Designing a minibinder against the SUMO ligase NSE2

The binder covers a long, mostly helical surface of the E3 SUMO-protein ligase NSE2 from termites (Termitoidae), where leucines, isoleucines and aromatic rings lie among charged side chains. It is a 68-residue minibinder that meets this surface with two helices and their connecting loop. Every structure and binding outcome here is computed, and none comes from an experiment.

Target sequence: MYSSDETRTKVMNATTESIGKCAKFVIKYCDGDTRKEQLKKLEGVMEECCLLENKYQVYKASHFEIQKMLKQQNKSDGEESDTQKINIREVFNRKVEEKSVGVPSPKKHEKYIAFKNNNKLLLQAEVGDDELMIMGSEVLNVDPITKQMMTDPIRIKQCGHTFERSSIMSLLKNRRHIKCPLPGCVQKHVTVNDLEENRELKLQLGRALQAKGANPI

Starting binder: DDDDDDDDDRIRRRVRYYAEQFIELAKEEMTASVSSATTRTVVRIFLRIMEPDIRAASDRLIRELIRR

The predicted pose of the binder on its target:
């Protein structure tokens, strides 16, 4: 009904996107307690944005109710007395109370949850990158066999180490079993039956590519 | 004739009064809900979007009530 809802949505999207960009910079360039503190502040700002969007909907609903009350009072053709006046503050407060029963808290808002989840993914990527560089590799995203980015990660059940499906299947093609290809791993007996899809990493790889602007709009 | 015009003006004043009181209330409550400079700016923008909608809805109601 209100044509302005598209404009409001654009403003909210631009604001929450900017908060997300700030969080990305904090994750990349801050560490330790400073990073934790700054991310907590950004979570507070995101929470306020989500609260504000919820309140906007309540205000629209409350205004609609006031208009209904005005229509009903005008049907009597009488002047409104003080005992029949609409108490705008009371109507507003009652509507907020009613909506709080059926409207999730700001922390359950779709945008807040997405913000926290994206930050978790970015933190995992940055911590892994930094720790692997200190230790000499980016193992989480890179197939240890080919040294290339994984697209179909396969995990060895016994040790949990993950490789590209094509790489580890190639090693098994000419052998009944192999040892885990990761240097230093003690697992010496891996067969095709010991492999499983690493669905969690596959999802994380997809999200990390989107977060790094693999689809910049 | 003059009585009808006075009733129409009373309806216009009453509906507009409640619309402006509602706008003031919404501004007060939204501003109190936020603490950061970013969200205060969002509140200002949301109110600038909401106010014309409220006034347009009020004008429509006025036309409905006067038409009868």
């Amino acid at each position: 009904m209100y044509s302005s809802d598209e404009t409001r949505t654009k403003v909210m999207n631009a604001t929450t996107e900017s908060i997300g960009k700030c969080a990305k910079f904090v994750i990349k360039y801050c560490d330790g307690d400073t990073r934790k503190e700054q991310l907590k502040k950004l979570e507070g700002v995101m929470e306020e944005c989500c609260l504000l969007e919820n309140k906007y909907q309540v205000y629209k609903a409350s205004h609609f109710e006031i208009q209904k009350m005005l229509k009903q009072q005008n049907k009597s053709d009488g002047e409104e007395s003080d005992t029949q006046k609409i108490n705008i503050r009371e109507v507003f407060n009652r509507k907020v109370e009613e909506k709080s029963v059926g409207v999730p808290s700001p922390k359950k808002h779709e945008k807040y949850i997405a913000f926290k989840n994206n930050n978790k993914l970015l933190l995992q990527a940055e911590v892994g990158d930094d720790e692997l560089m200190i230790m000499g590799s980016e193992v989480l995203n890179v197939d240890p066999i080919t040294k290339q980015m994984m697209t179909d990660p396969i995990r060895i059940k016994q040790c949990g180490h993950t490789f590209e499906r094509s790489s580890i299947m190639s090693l098994l093609k000419n052998r009944r079993h192999i040892k885990c290809p990761l240097p230093g791993c003690v697992q010496k007996h891996v067969t095709v039956n010991d492999l499983e899809e690493n669905r969690e990493l596959k999802l994380q790889l997809g999200r990390a590519l989107q977060a790094k602007g693999a689809n910049p709009i | 004739d003059d009585d009808d015009d006075d009733d129409d003006d009373r309806i216009r004043r009453r509906v507009r009064y409640y619309a402006e009181q509602f706008i003031e209330l919404a501004k007060e409550e939204m501003t109190a809900s936020v603490s950061s400079a970013t969200t205060r700016t969002v509140v200002r923008i949301f109110l600038r979007i909401m106010e014309p909608d409220i006034r347009a809805a009020s004008d429509r109601l006025i036309r409905e009530l006067i038409r009868r």

Each candidate mutates the binder and is compared with the parent sequence, meaning the best design so far.

1. Q: Do lysine in place of Ala26 and aspartate in place of Glu28 strengthen or weaken the complex? A: They weaken it sharply, by prediction. In the first helix, Ala26 rests against target Tyr59 and Glu28 forms a salt bridge with target Arg89. The candidate has no reliable placement. Lysine may crowd the ring, or the shorter acid may fall short of its partner.

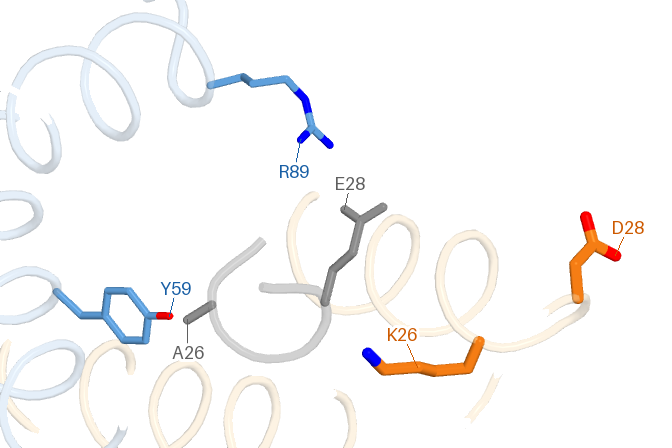
Lys26 and Asp28 overlaid on the parent pose near target Tyr59 and Arg89, with old side chains gray, new ones orange and target residues blue. Dashes in these pictures mark polar contacts in a single prediction; a bond that most other predictions lack is treated as absent in the text.

2. Q: Do histidine in place of Arg10 and isoleucine in place of Met50 raise binding? A: They don't; predicted binding falls steeply. Arg10 has no lasting contact, whereas Met50, in the second helix, lies against target Tyr56 and Tyr59. No dependable complex emerges, perhaps because isoleucine, branched near the backbone, fits those rings poorly.

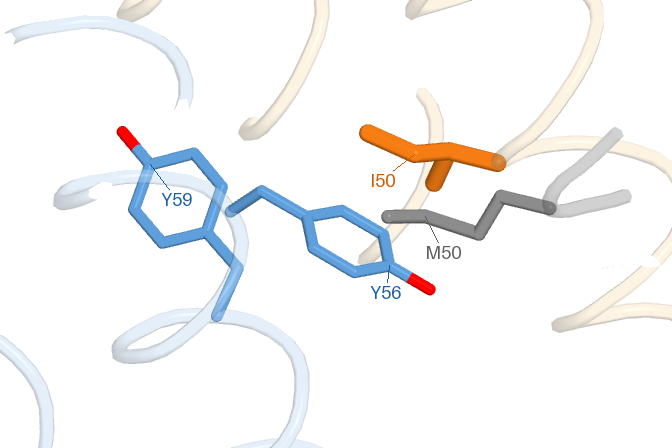
Isoleucine in place of Met50, with target Tyr56 and Tyr59.

3. Q: With asparagine in place of Ser35 and methionine in place of Arg68, would binding be weaker or stronger? A: Much weaker, the prediction says. Ser35, in the loop, hydrogen-bonds to target Glu48 through both backbone and side chain, while terminal Arg68 has no regular partner. The new arrangement is uncertain, but a disturbed loop anchor is a plausible cause.

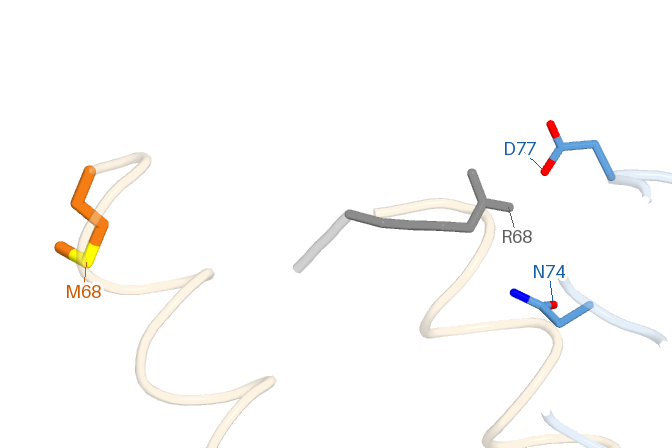
Methionine in place of Arg68, overlaid on the parent pose near target Asn74 and Asp77.

4. Q: Do valine in place of Ile11 and lysine in place of Ala26 strengthen or weaken the complex? A: They greatly weaken the modelled complex. Ile11 only grazes target Asn74, while Ala26 meets target Tyr59. Lys26 again appears in a candidate that cannot be placed reliably, suggesting that a long, charged side chain is unwelcome there.

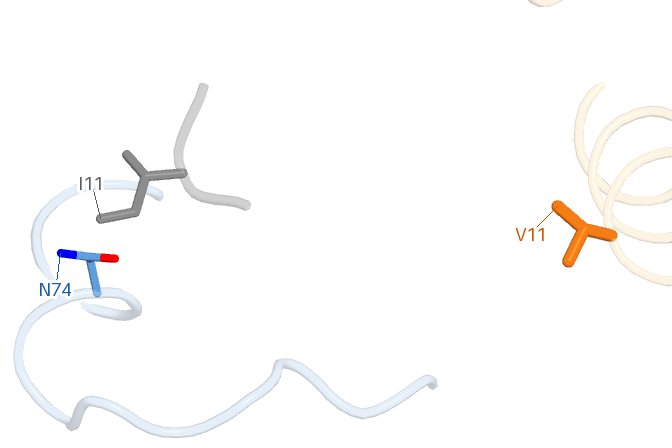
Valine in place of Ile11, overlaid on the parent pose near target Asn74.

5. Q: Do valine in place of Ile11 and phenylalanine in place of Ala57 raise binding? A: They don't; computed binding drops heavily. The backbone of Ala57 hydrogen-bonds to target Gln67, so there may be little room for a ring. The candidate's position is unresolved, and Val11 could share the blame.

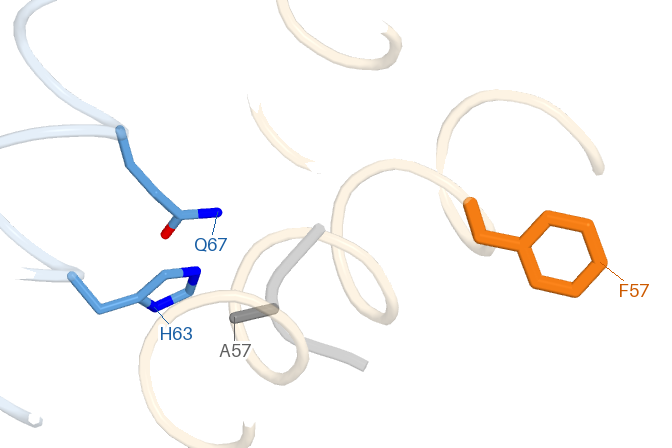
Phenylalanine in place of Ala57, overlaid on the parent pose near target His63 and Gln67.

6. Q: With isoleucine in place of Phe22 and tyrosine in place of Ser35, would binding be weaker or stronger? A: Far weaker, as modelled. Phe22 nestles among target Tyr59, Ser62, His63, Ile66 and Ile88, and Ser35 holds target Glu48. The candidate sits differently, with Ile22 lacking a stable partner and Tyr35 against target Cys22 and Phe25. Either lost anchor could explain the move.

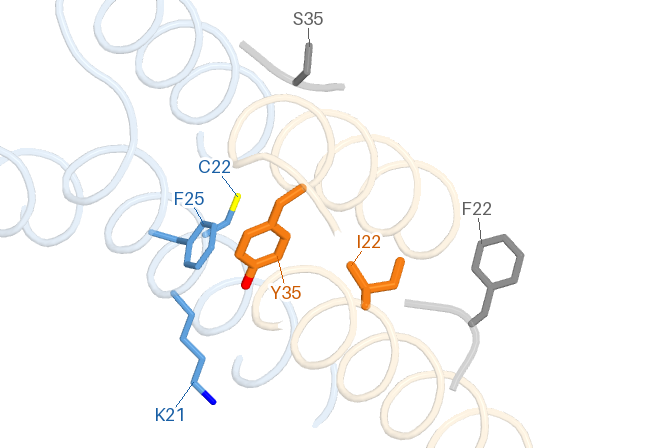
Ile22 and Tyr35 with target Lys21, Cys22 and Phe25, the parent overlaid on the new pose.

7. Q: Do leucine in place of Met30 and alanine in place of Ser33 strengthen or weaken the complex? A: They strengthen it, by prediction. Met30 touches target Leu52 and Tyr59, whereas Leu30 touches target Lys55 and Tyr59 and loses a backbone hydrogen bond to the latter. Ala33 keeps serine's contact with target Lys55. Elsewhere, binder Tyr18 gains target Met69, while binder Glu29 loses its salt bridge to target Arg89. Both new residues favor helices and may steady the end of the first one. The pair is carried forward.

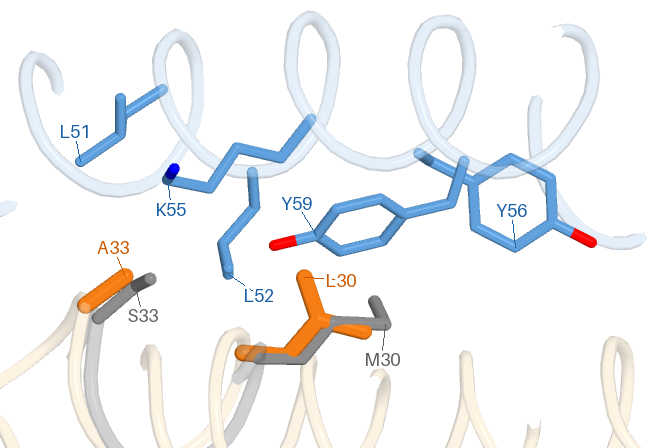
Leu30 and Ala33 with target Leu51, Leu52, Lys55, Tyr56 and Tyr59.

8. Q: Do arginines in place of Tyr17 and Leu25 raise binding? A: They don't; expected binding is far lower. Tyr17 merely brushes target Ile88, but Leu25 fits against target Ile88, Arg89 and Phe92. No trustworthy placement results. Arg25 would probably bring a positive charge into a greasy patch that already borders one.

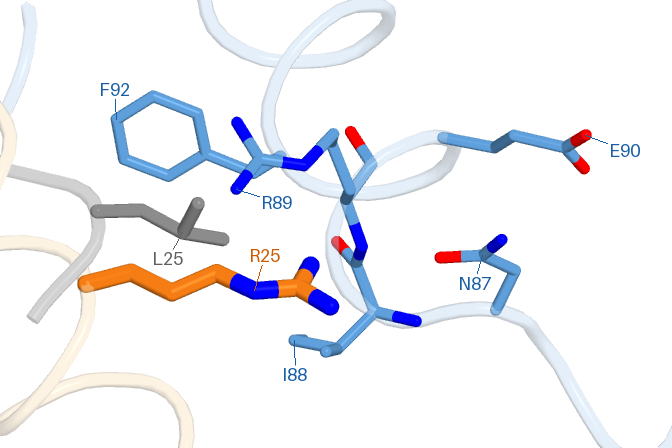
Arginine in place of Leu25, overlaid on the parent pose near target Ile88, Arg89 and Phe92.

9. Q: With methionine in place of Gln21 and aspartate in place of Leu25, would binding be weaker or stronger? A: Much weaker, by computation. Both original residues touch target Ile88, and the new contacts are uncertain. Even with target Arg89 nearby, an acid seems a poor substitute for leucine's nonpolar surface.

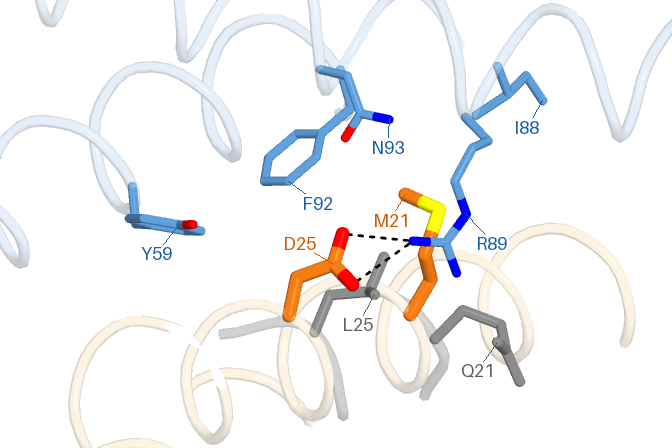
Met21 and Asp25 with target Tyr59, Ile88, Arg89, Phe92 and Asn93.

10. Q: Do lysine in place of Arg14 and phenylalanine in place of Val15 strengthen or weaken the complex? A: They severely weaken the predicted complex. Arg14 leans on target Leu70 and hydrogen-bonds to target Gln73, while Val15 skims the same leucine. Neither replacement holds a contact, and the binder shifts, taking its Phe22 away from target Tyr59 and Ser62. Lysine's shorter reach may contribute.

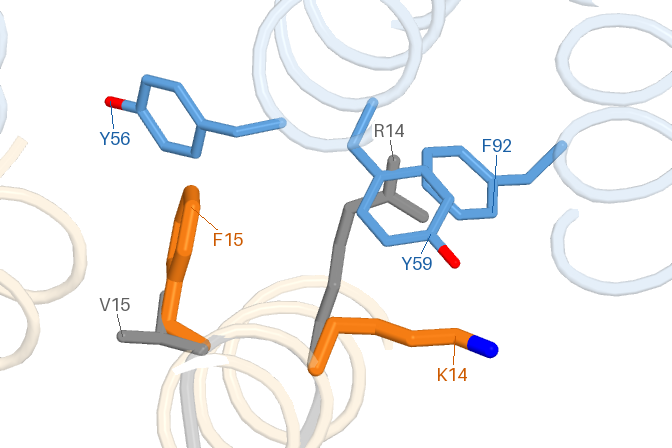
Lys14 and Phe15 with target Tyr56, Tyr59 and Phe92, the parent overlaid on the new pose.

11. Q: Do glutamine in place of Glu29 and leucine in place of Phe46 raise binding? A: They do, in the prediction. Glu29 lies against target Tyr59 and Phe92. Gln29 stays on the phenylalanine and hydrogen-bonds to target Tyr59 and Asn93, plausibly because an amide can donate as well as accept. Leu46 retains target Arg8, Met12 and Tyr56 but gives up target Leu52. Their contributions cannot be separated, and both enter the parent sequence.

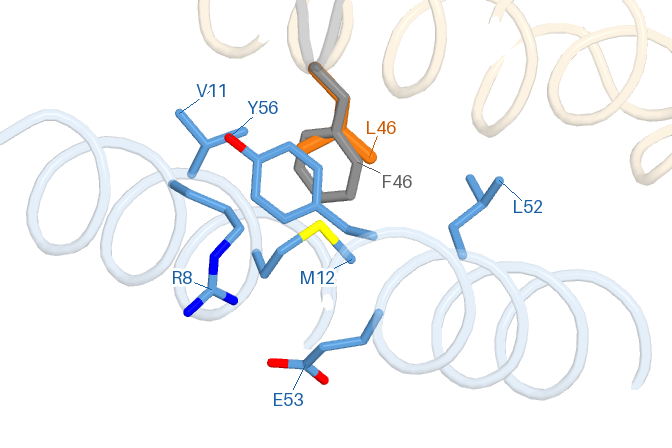
Leucine in place of Phe46, with target Arg8, Met12, Leu52 and Tyr56.

12. Q: With leucine in place of Tyr18 and glutamine in place of Leu25, would binding be weaker or stronger? A: Far weaker is the expectation. Tyr18 spans target Met69, Leu70 and Ile88, and Leu25 covers the adjoining patch. The candidate finds no convincing position. Leucine may lack the ring's span, and glutamine may be too polar at position 25.

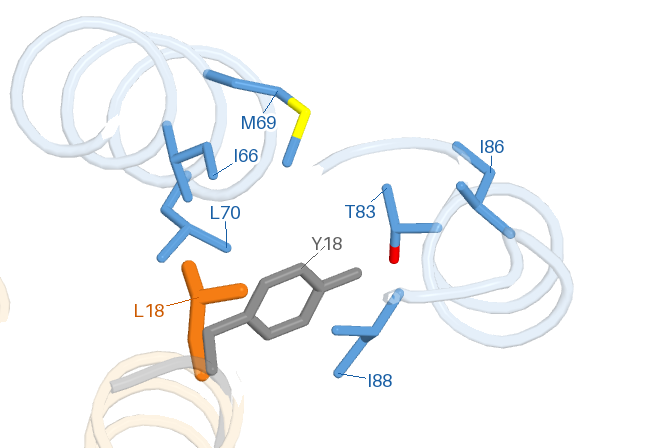
Leucine in place of Tyr18, overlaid on the parent pose near target Met69, Leu70 and Ile88.

13. Q: Do lysines in place of Arg14 and Leu30 strengthen or weaken the complex? A: They weaken it drastically, as computed. Arg14 hydrogen-bonds to target Gln73, and Leu30 presses on target Lys55 and Tyr59. The new geometry is unresolved. Lys30 may repel the target's lysine, though Lys14 is also suspect.

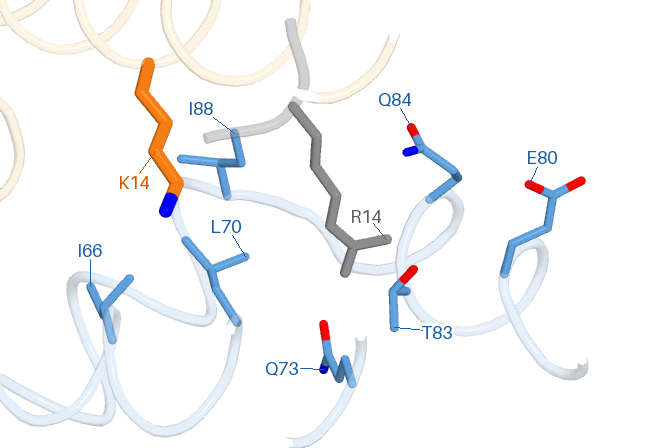
Lysine in place of Arg14, overlaid on the parent pose near target Leu70 and Gln73.

14. Q: Do isoleucine in place of Leu25 and valine in place of Ile54 raise binding? A: They don't; predicted binding is flat. Ile25 keeps target Arg89 and Phe92 while losing target Ile88, and Val54 still meets target His63. Staying nonpolar apparently preserves enough packing. The parent sequence is retained.

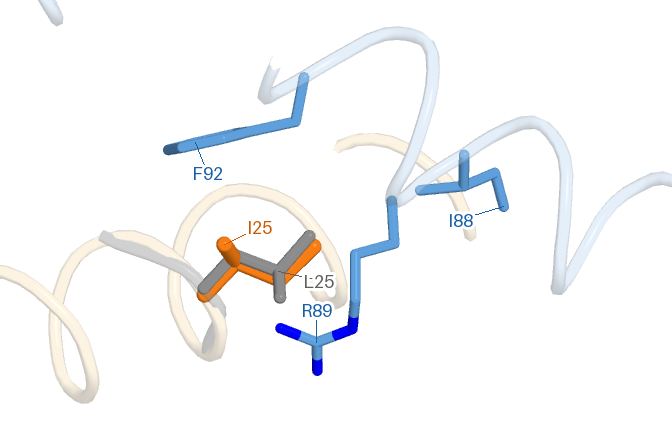
Isoleucine in place of Leu25, with target Ile88, Arg89 and Phe92.

15. Q: With phenylalanine in place of Val15 and valine in place of Ile54, would binding be weaker or stronger? A: Much weaker, as predicted. Phe15 makes fuller contact with target Leu70, but Val54 scarcely reaches target His63. Binder Tyr18 loses target Met69, and binder Phe22 loses target Ser62 and Ile66. Since Val54 is tolerated in candidate 14, the added ring or the combination may unsettle the packing.

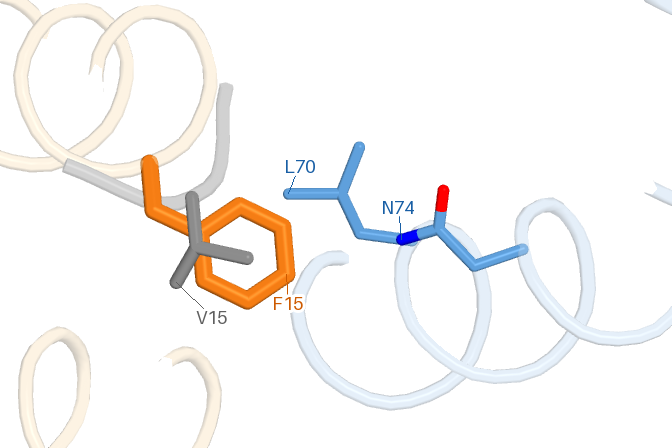
Phenylalanine in place of Val15, with target Leu70 and Asn74.

16. Q: Do glutamate in place of Ala26 and phenylalanine in place of Ala33 strengthen or weaken the complex? A: They are predicted to weaken it greatly. Ala26 tucks against target Tyr59 and Phe92, and Ala33 against target Lys55. No credible arrangement appears, possibly because one or both sites lack room for a large side chain.

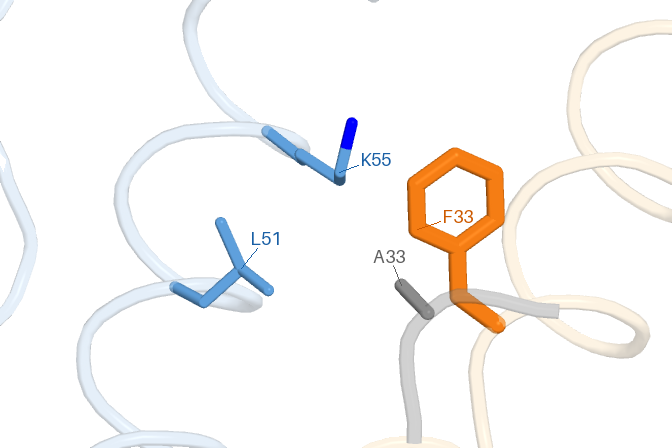
Phenylalanine in place of Ala33, overlaid on the parent pose near target Leu51 and Lys55.

17. Q: Do phenylalanine in place of Tyr17 and glutamate in place of Ile54 raise binding? A: They don't; modelled binding plunges. In this parent, Tyr17 rests on target Ile88 and Ile54 on target His63. The candidate's contacts cannot be trusted, but adding a charge at a packed position seems more disruptive than removing a hydroxyl.

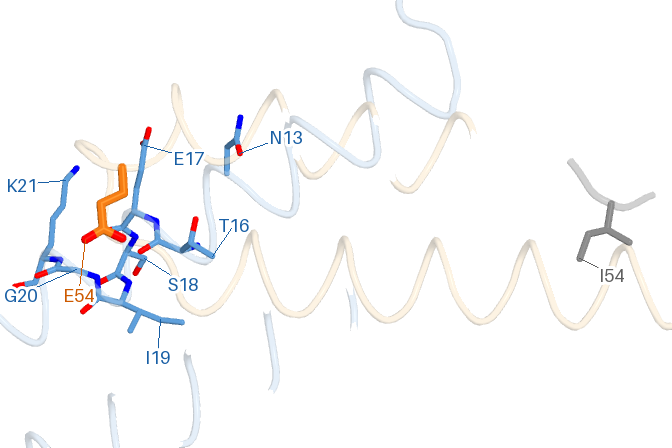
Glutamate in place of Ile54, overlaid on the parent pose, with target Asn13 and Thr16 through Lys21.

18. Q: With phenylalanines in place of Val15 and Met50, would binding be weaker or stronger? A: Probably neither; the predictions are roughly equal. Phe15 settles on target Leu70. Phe50 keeps target Tyr56 and Tyr59 and adds target Lys60, which also gains a salt bridge with binder Asp53. However, binder Arg14, Tyr18 and Leu46 lose target Gln73, Met69 and Arg8, respectively. Gains and losses may cancel, and the parent sequence stands.

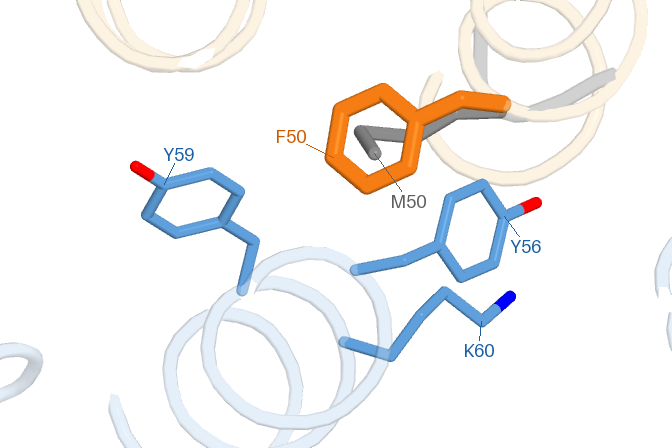
Phenylalanine in place of Met50, with target Tyr56, Tyr59 and Lys60.

The best design overall is candidate 11, which carries Gln29, Leu30, Ala33 and Leu46 and is predicted to bind far better than the starting binder.

Final binder: DDDDDDDDDRIRRRVRYYAEQFIELAKEQLTAAVSSATTRTVVRILLRIMEPDIRAASDRLIRELIRR

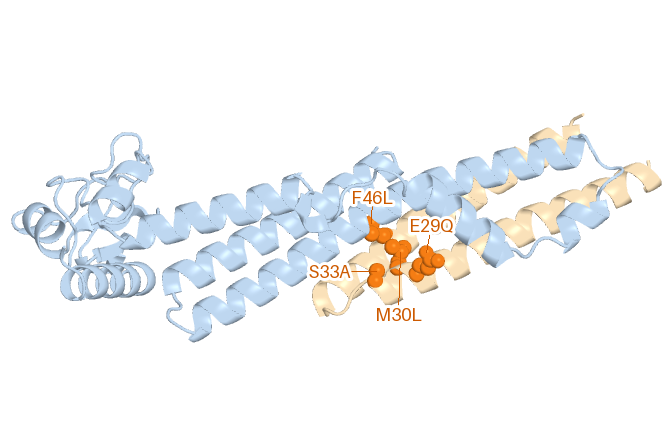
The final complex, with the target pale blue, the binder pale orange and side chains that differ from the start as orange spheres.

Because mutations come in pairs, this target's preferences at single positions are inferences. On the binder's first helix, the predictions favor aromatic rings at 18 and 22 and leucine or isoleucine at 25, covering the target's surface around Tyr59, Leu70, Ile88 and Phe92. They also favor alanine at 26 and 33, glutamine at 29 for hydrogen bonding, leucine at 30, and arginine at 14 to reach target Gln73.

In the loop, they favor serine at 35 to hold target Glu48. On the second helix, they favor nonpolar side chains: leucine at 46, methionine or possibly phenylalanine at 50 against the target's tyrosines, and isoleucine at 54 against target His63.

The predictions argue against polar or charged residues at binder position 25, charges at 26, 30 and 54, bulky rings at 33, 35 and 57, isoleucine at 50, and pairing Phe15 with Val54.